# A minibinder against an acyl-CoA thioesterase, one substitution at a time

The starting design is a 72-residue minibinder that lays a helix and a strand against an acyl-CoA thioesterase from Actinomycetota. Every structure and binding outcome here is computed, and none has been measured.

Target: MLYEHRIRIRYGECDMQRVVFNAHYLAYCDDAVDCWMRQTLGGDLHEVGFDCMVKRAEITWMRGATFGNDMVVRLGVTKFGVTSFEVLAEGFINGDEKSFEANLLYVSTVPGEAKATPVPAFVREKLGAYSR

Starting design: GPEANAAELAKMASQMAEAQAEKRKKLAESGEPFPVGIGINSPKYGKFSFDGEFKTYDEFKKALEKELKKLQ

Computed backbone of the complex, before any changes:
Amino acid sequence: MLYEHRIRIRYGECDMQRVVFNAHYLAYCDDAVDCWMRQTLGGDLHEVGFDCMVKRAEITWMRGATFGNDMVVRLGVTKFGVTSFEVLAEGFINGDEKSFEANLLYVSTVPGEAKATPVPAFVREKLGAYSR
Amino acid sequence: GPEANAAELAKMASQMAEAQAEKRKKLAESGEPFPVGIGINSPKYGKFSFDGEFKTYDEFKKALEKELKKLQ
Repeated sequence: MLYEHRIRIRYGECDMQRVVFNAHYLAYCDDAVDCWMRQTLGGDLHEVGFDCMVKRAEITWMRGATFGNDMVVRLGVTKFGVTSFEVLAEGFINGDEKSFEANLLYVSTVPGEAKATPVPAFVREKLGAYSR
Repeated sequence: GPEANAAELAKMASQMAEAQAEKRKKLAESGEPFPVGIGINSPKYGKFSFDGEFKTYDEFKKALEKELKKLQ
């Protein structure tokens, strides 16, 4: 199944042609992933004994979103490694028009450090329920 | 034109870098190297890719600025 996150596009997020500034798409993804992990793991990451970082973010645009659109971000895990996992987030406007894709590579880390550590079993099980 | 597209692409990359700035600055304070990967695929403005591992935030910013200058 996929996780869904709804965003209302605000006037201040758009340029003079009412097109969303590109930097906001990453923020949409970060917000969606934050909500997803918090809900799915049962709290803030530190409190549940998990930490991670974005090793790489790659965004591909198909269609610019504009003021007045509703944005729905649908996301799920595409792959688990030993210390990493990949998330594909897709942004849709007007119900079904794909606006962007974000491929996010996360590394499971020792809390407060950049040191890679195996993805905890409970994280793999719970986040893996949202798969592509 | 090509110069305007390159400038916009550089702006996009800088904005993506700044979106993760707080976390990267915290990692840099720990003294541990941290990875950075930024990919942009825009039909309108082109493509950009930046990948590296850095010990300090200044090292990261200098490397990114150097790569962005190649667009111009």

The binder's first strand pairs with a target strand, with Gly37, Gly39 and Asn41 making backbone hydrogen bonds along target Lys55, Ala57, Ile59 and Trp61. Asn41 also hydrogen-bonds to target Glu58 and Thr60. At either end, binder Pro35 rests on target Met53 and Lys55, and binder Pro43 on target Trp61. From the binder's second strand, Ser49 and Asp51 hold target Arg56 through a hydrogen bond and a salt bridge.

The binder's first helix lies alongside. Its Met12, Gln15, Met16 and Ala19 cover target Asn22, Ala23, Leu26, Ile59 and Trp61, while its Lys23 and Leu27 reach target Met53. Each mutant carries one substitution in the binder and is compared with the template, the best design up to that point.

## 1. Q20M

Gln20, on the binder's helix, hydrogen-bonds to target Asp30. The Q20M mutant is predicted to bind about as tightly as the template, which stays unchanged.

Methionine gives up the hydrogen bond and only grazes target Val54, Arg56 and Ala57. Binder Arg24 gains a hydrogen bond to the backbone of target Val54, while binder Ala19 leaves target Leu26. The gains and losses plausibly cancel.

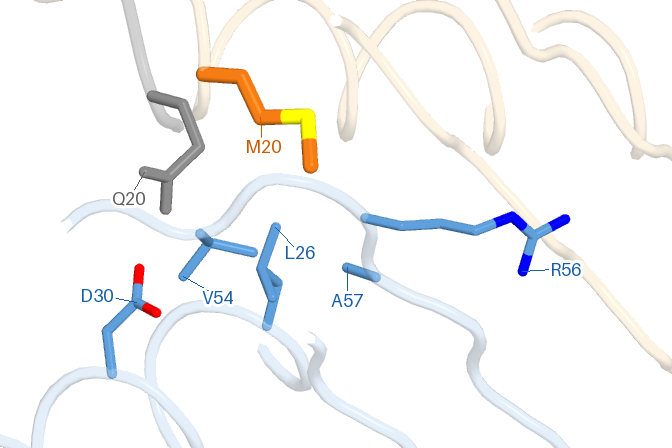
Q20M, with the old side chain in gray, the new one in orange, and target Leu26, Asp30, Val54, Arg56 and Ala57 in blue. Each close-up shows one of several predicted models, with close polar atoms joined by dashes; the description keeps to bonds found in a majority of the models.

## 2. V36E

Val36, in the binder's first strand, makes only glancing contact with target Lys55. For the V36E mutant, predicted affinity falls far below the template's.

The binder can no longer be placed reliably, so there are no new contacts to read. Valine favors strands and may support the binder's own fold, a role that a charged glutamate would fill poorly.

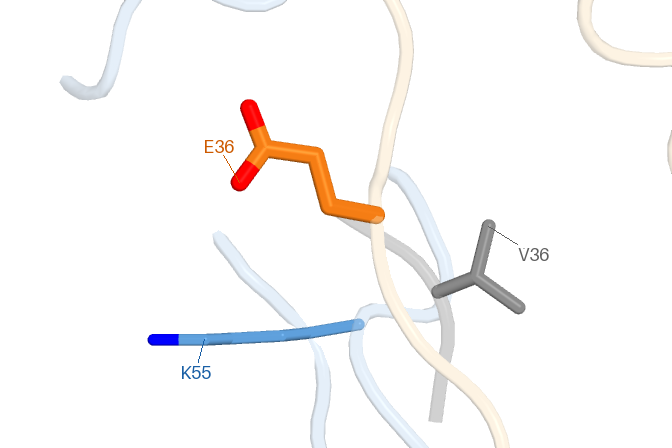
V36E laid onto the template's pose, beside target Lys55.

## 3. G37V

Binder Gly37 pairs through its backbone with target Lys55 and Ala57. For the G37V mutant, we'd expect binding to be much weaker than the template's.

No dependable arrangement of the complex emerges. Glycine probably lets the strands approach closely here, and a branched side chain may obstruct their pairing.

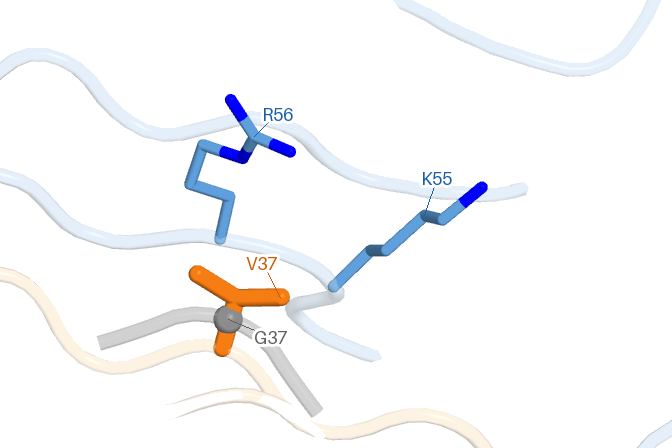
G37V with target Lys55 and Arg56.

## 4. I40F

Ile40, further along the binder's strand, lightly brushes target Ile59 and Trp61. When I40F is modeled, the complex is strongly destabilized.

The ring does settle against both residues, but the whole binder shifts. Its N-terminus picks up contacts with target Asn22, Trp61 and Arg63, while its Met16, Ala19 and Pro43 lose target Ile59, Leu26 and Trp61, respectively. The larger side chain seems to fit only at the expense of the surrounding interface.

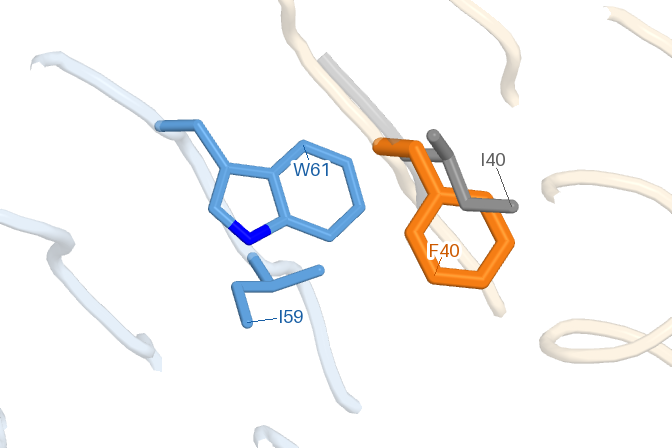
I40F with target Ile59 and Trp61.

## 5. Q20L

Q20L puts leucine in place of the binder glutamine that hydrogen-bonds to target Asp30. What follows is an enhancement of predicted binding, and this mutant becomes the template.

Leu20 lies against target Leu26, which binder Ala19 releases. Binder Lys23 trades its hydrogen bond to the backbone of target Cys52 for a salt bridge with target Asp30. Binder Arg24 takes over from binder Leu27 on target Met53 and bonds to the backbone of target Val54. Methionine also brought that last bond, so leucine's advantage more likely comes from hydrophobic fit and the new partner for the aspartate.

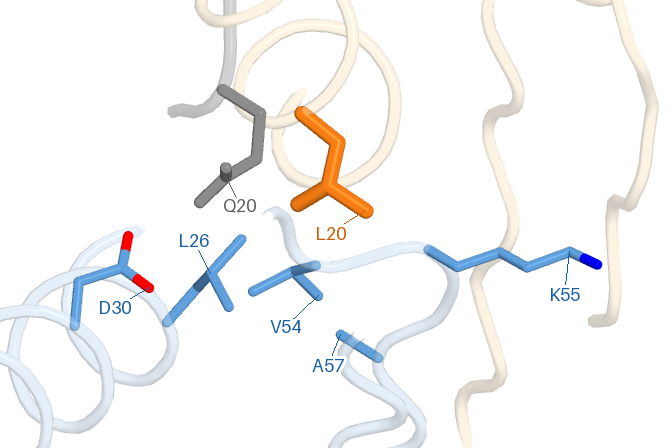
Q20L among target Leu26, Asp30, Val54, Lys55 and Ala57.

## 6. A19E

Binder Ala19 now only skims target Leu26. If the binder takes on A19E, its engagement with the target will likely be impaired.

Glutamate reaches target Leu26 and Ala27, but brings its negative charge close to target Asp30. Elsewhere, binder Met16 gains target Ala57 and binder Pro35 loses target Met53. Repulsion between the carboxylates probably outweighs the added packing.

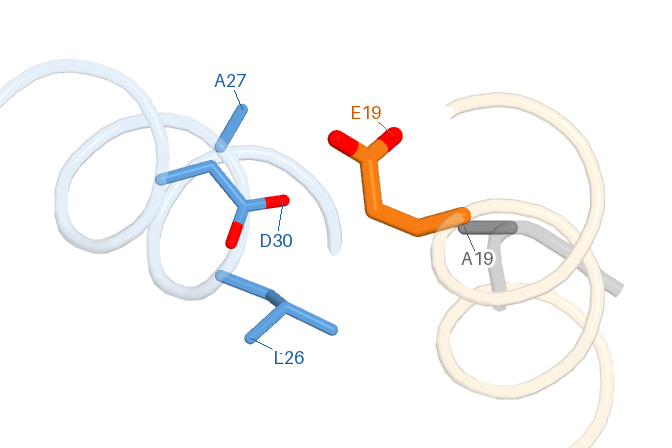
A19E near target Leu26, Ala27 and Asp30.

## 7. E8N

Glu8, early in the binder's helix, has marginal contact with target Asn22. The modeled complex with the E8N mutant holds together about as well as the template's, and Glu8 stays.

Asparagine finds no lasting partner on the target, which suggests that the original contact contributes little.

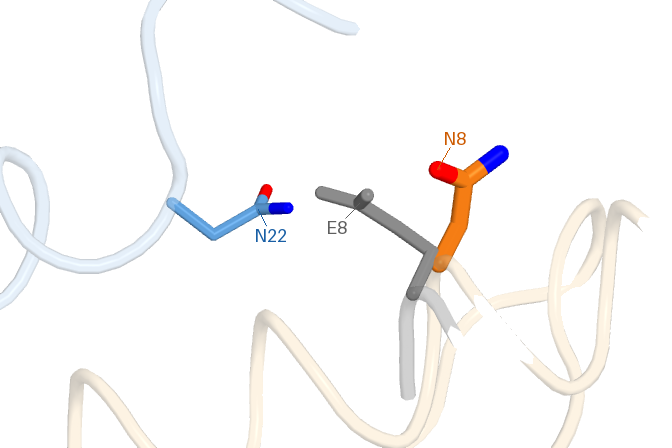
E8N beside target Asn22.

## 8. Q15E

Binder Gln15 leans from the helix onto target Ala23. For the Q15E mutant, computed affinity stays about level, and the template is retained.

Glutamate has nearly the same shape and keeps the same contact. The charge is presumably tolerated because, unlike at binder position 19, it meets no nearby target carboxylate.

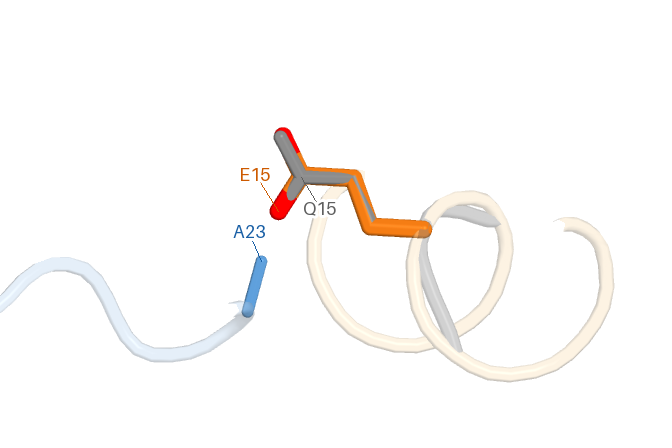
Q15E beside target Ala23.

## 9. R24L

Arg24, on the binder's helix, lies against target Met53 and hydrogen-bonds to the backbone of target Val54. For the R24L mutant, we'd expect weaker binding than the template's.

Leucine keeps neither interaction. The helix gains some packing elsewhere, but binder Leu27 and Pro35 lose target Ala114 and Met53, respectively, and the backbone of binder Ile38 loses a hydrogen bond to target Arg56. Arginine's reach and hydrogen-bond donors appear to secure this end of the interface.

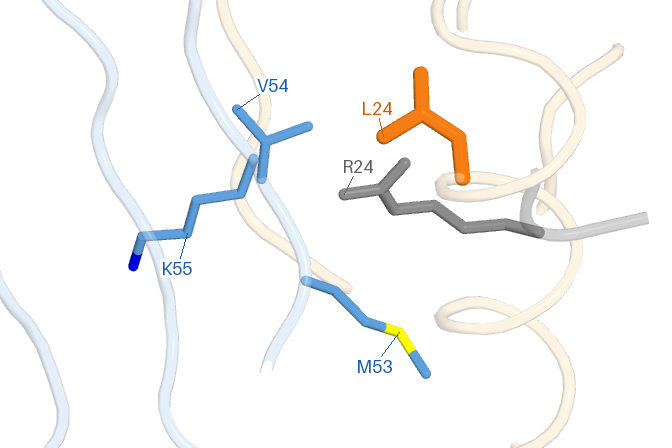
R24L with target Met53, Val54 and Lys55.

## 10. K11R

Lys11, also on the binder's helix, has no persistent contact with the target. When K11R is modeled, the complex is essentially unaffected, so the template keeps lysine.

Arginine finds no partner either, as might be expected of a conservative swap outside the interface. A contact gained between binder Leu27 and target Glu113 makes no evident difference.

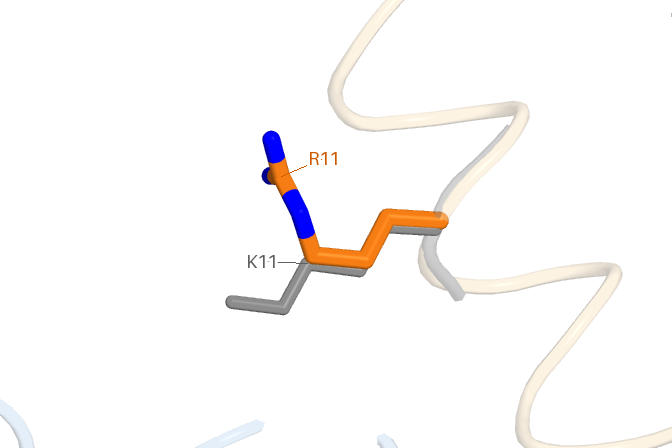
K11R, with no target residue close enough to be drawn.

## 11. L20Y

L20Y exchanges the binder leucine resting on target Leu26 for tyrosine. The predicted consequence is a severe impairment of binding.

Tyrosine hydrogen-bonds to the backbone of target Ala57 and binder Leu27 regains target Met53, but position 20 loses its hold on target Leu26. The site seems to suit a compact aliphatic group better than a long, rigid ring with a polar tip.

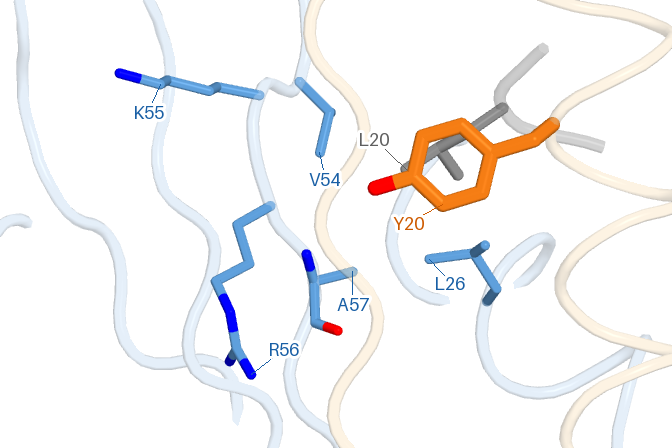
L20Y among target Leu26, Val54, Lys55, Arg56 and Ala57.

## 12. G39P

Binder Gly39 makes backbone hydrogen bonds with target Ala57 and Ile59, in the middle of the paired strands. With G39P, engagement with the target is expected to be greatly impaired.

The mutant has no well-defined position on the target. Proline lacks an amide hydrogen and restricts the backbone, so it very likely breaks the pairing.

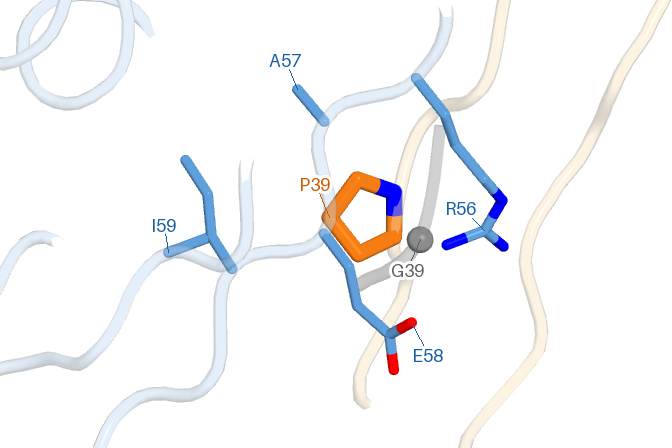
G39P laid onto the template's pose, with target Arg56, Ala57, Glu58 and Ile59.

## 13. P33A

Pro33, in the loop before the binder's first strand, just reaches target Ala114. The P33A mutant is predicted to bind about as tightly as the template and is not carried forward.

Alanine makes no consistent target contact. Neither proline's faint touch nor its rigidity appears important here.

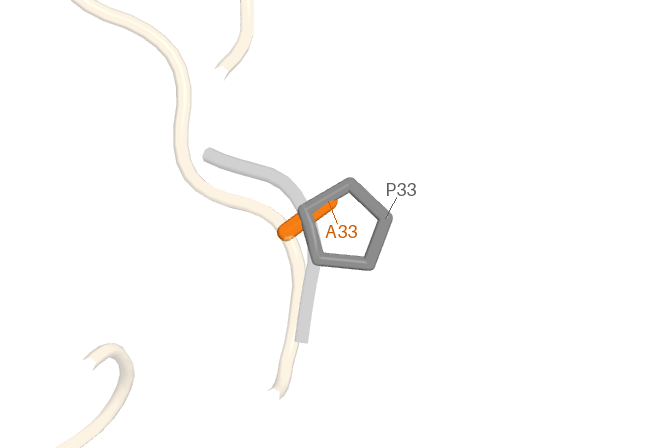
P33A, with no target residue near enough to show.

## 14. S42H

Ser42, in the loop after the binder's first strand, sits at the fringe of target Trp61. For the S42H mutant, predicted affinity rises, and it becomes the template, with Q20L still in place.

Histidine rests against the tryptophan, and the other contacts are unchanged. Its flat ring probably covers indole surface that serine is too small to reach.

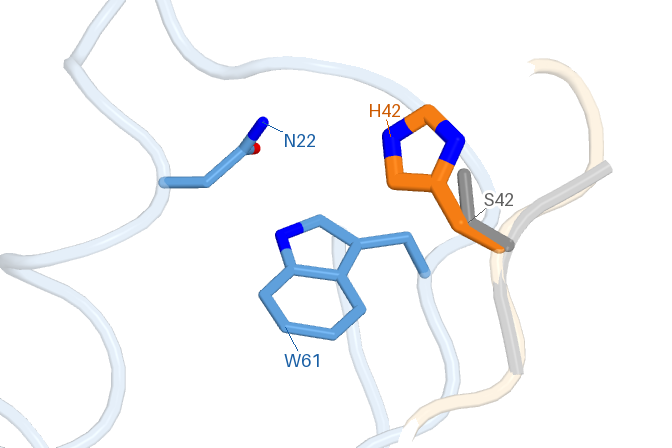
S42H with target Asn22 and Trp61.

## 15. G39Y

G39Y places tyrosine at binder Gly39, the backbone partner of target Ala57 and Ile59. We'd expect this mutant to bind far more weakly than the template.

That pairing survives, and the ring lies across target Arg56 and Glu58. However, binder Asn41 loses its hydrogen bonds to target Glu58 and Thr60, and binder Ile38 loses its bond to target Arg56. The added bulk seems to disturb a polar network worth more than the new packing.

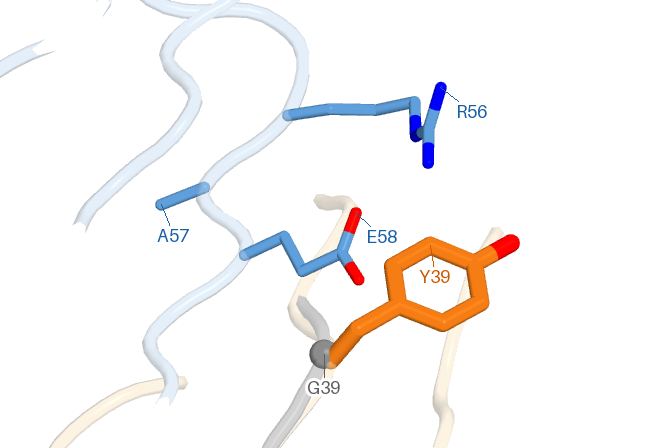
G39Y with target Arg56, Ala57 and Glu58.

## 16. H42Y

Binder His42 sits against target Trp61. When H42Y is modeled, the complex is greatly destabilized.

Tyrosine still contacts the tryptophan, but neighboring binder Pro43 no longer does. The larger ring may displace the loop, though this change alone hardly explains so large an effect.

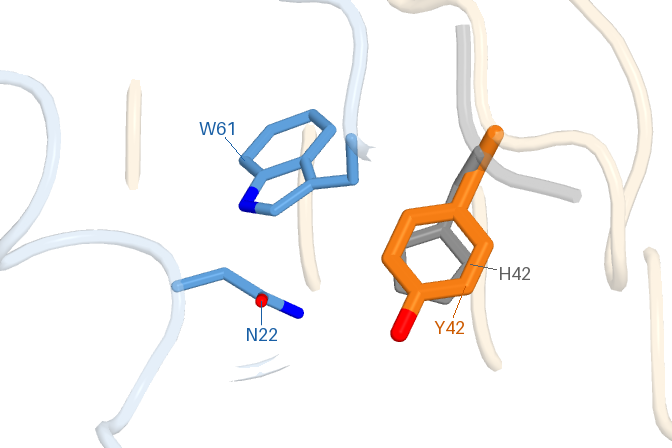
H42Y with target Asn22 and Trp61.

## 17. G37D

G37D introduces aspartate at binder Gly37, whose backbone bonds to target Lys55 and Ala57. What follows is an impairment of computed binding, and glycine stays.

Aspartate lies against target Arg56 and forms a salt bridge with it, and binder Leu20 gains target Ala57. Yet the backbone bond to target Lys55 disappears, binder Pro35 comes off target Met53 and Lys55, and binder Ile38 loses its bond to target Arg56. As with valine, a side chain here appears to spoil the pairing, and favorable charge may compensate only in part.

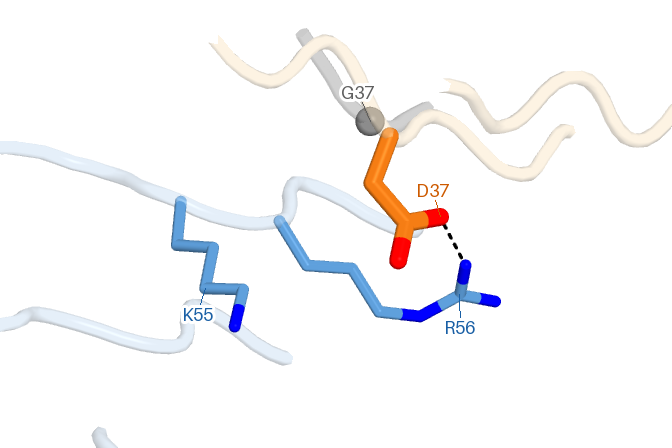
G37D with target Lys55 and Arg56.

## The final design and what this target wants

The best design carries Q20L and S42H. It is predicted to bind better than the starting design, and its interface is modeled with confidence.

Final design: GPEANAAELAKMASQMAEALAEKRKKLAESGEPFPVGIGINHPKYGKFSFDGEFKTYDEFKKALEKELKKLQ

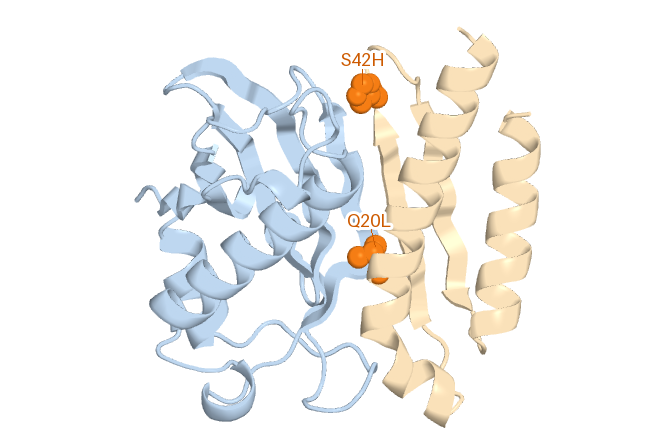
The final complex, with the target in pale blue, the binder in pale orange, and the side chains changed by Q20L and S42H as orange spheres.

The predictions favor a binder strand paired closely with target Lys55 through Trp61. On the binder, that means glycine at 37 and 39 and the branched aliphatic residues Val36 and Ile40. Binder Asn41, Ser49 and Asp51 supply polar partners for target Glu58, Thr60 and Arg56, and binder Met12, Met16, Pro35 and Pro43 supply packing, although no mutant tests these positions directly.

On the binder's helix, the predictions favor leucine at 20 against target Leu26 and Val54, accompanied by Lys23 opposite target Asp30, and arginine at 24 to reach target Met53 and the Val54 backbone. In the binder's loop, a histidine-sized ring at 42 suits target Trp61. Binder positions 8, 11, 15 and 33 tolerate the substitutions tried.

The changes to avoid in the binder are replacing either strand glycine, putting an acid at 19 or 36, swapping Arg24 for a shorter hydrophobic residue, and placing large aromatic rings at 20, 40 or 42. Several of these make a new local contact, yet lose established ones and lower the predicted affinity.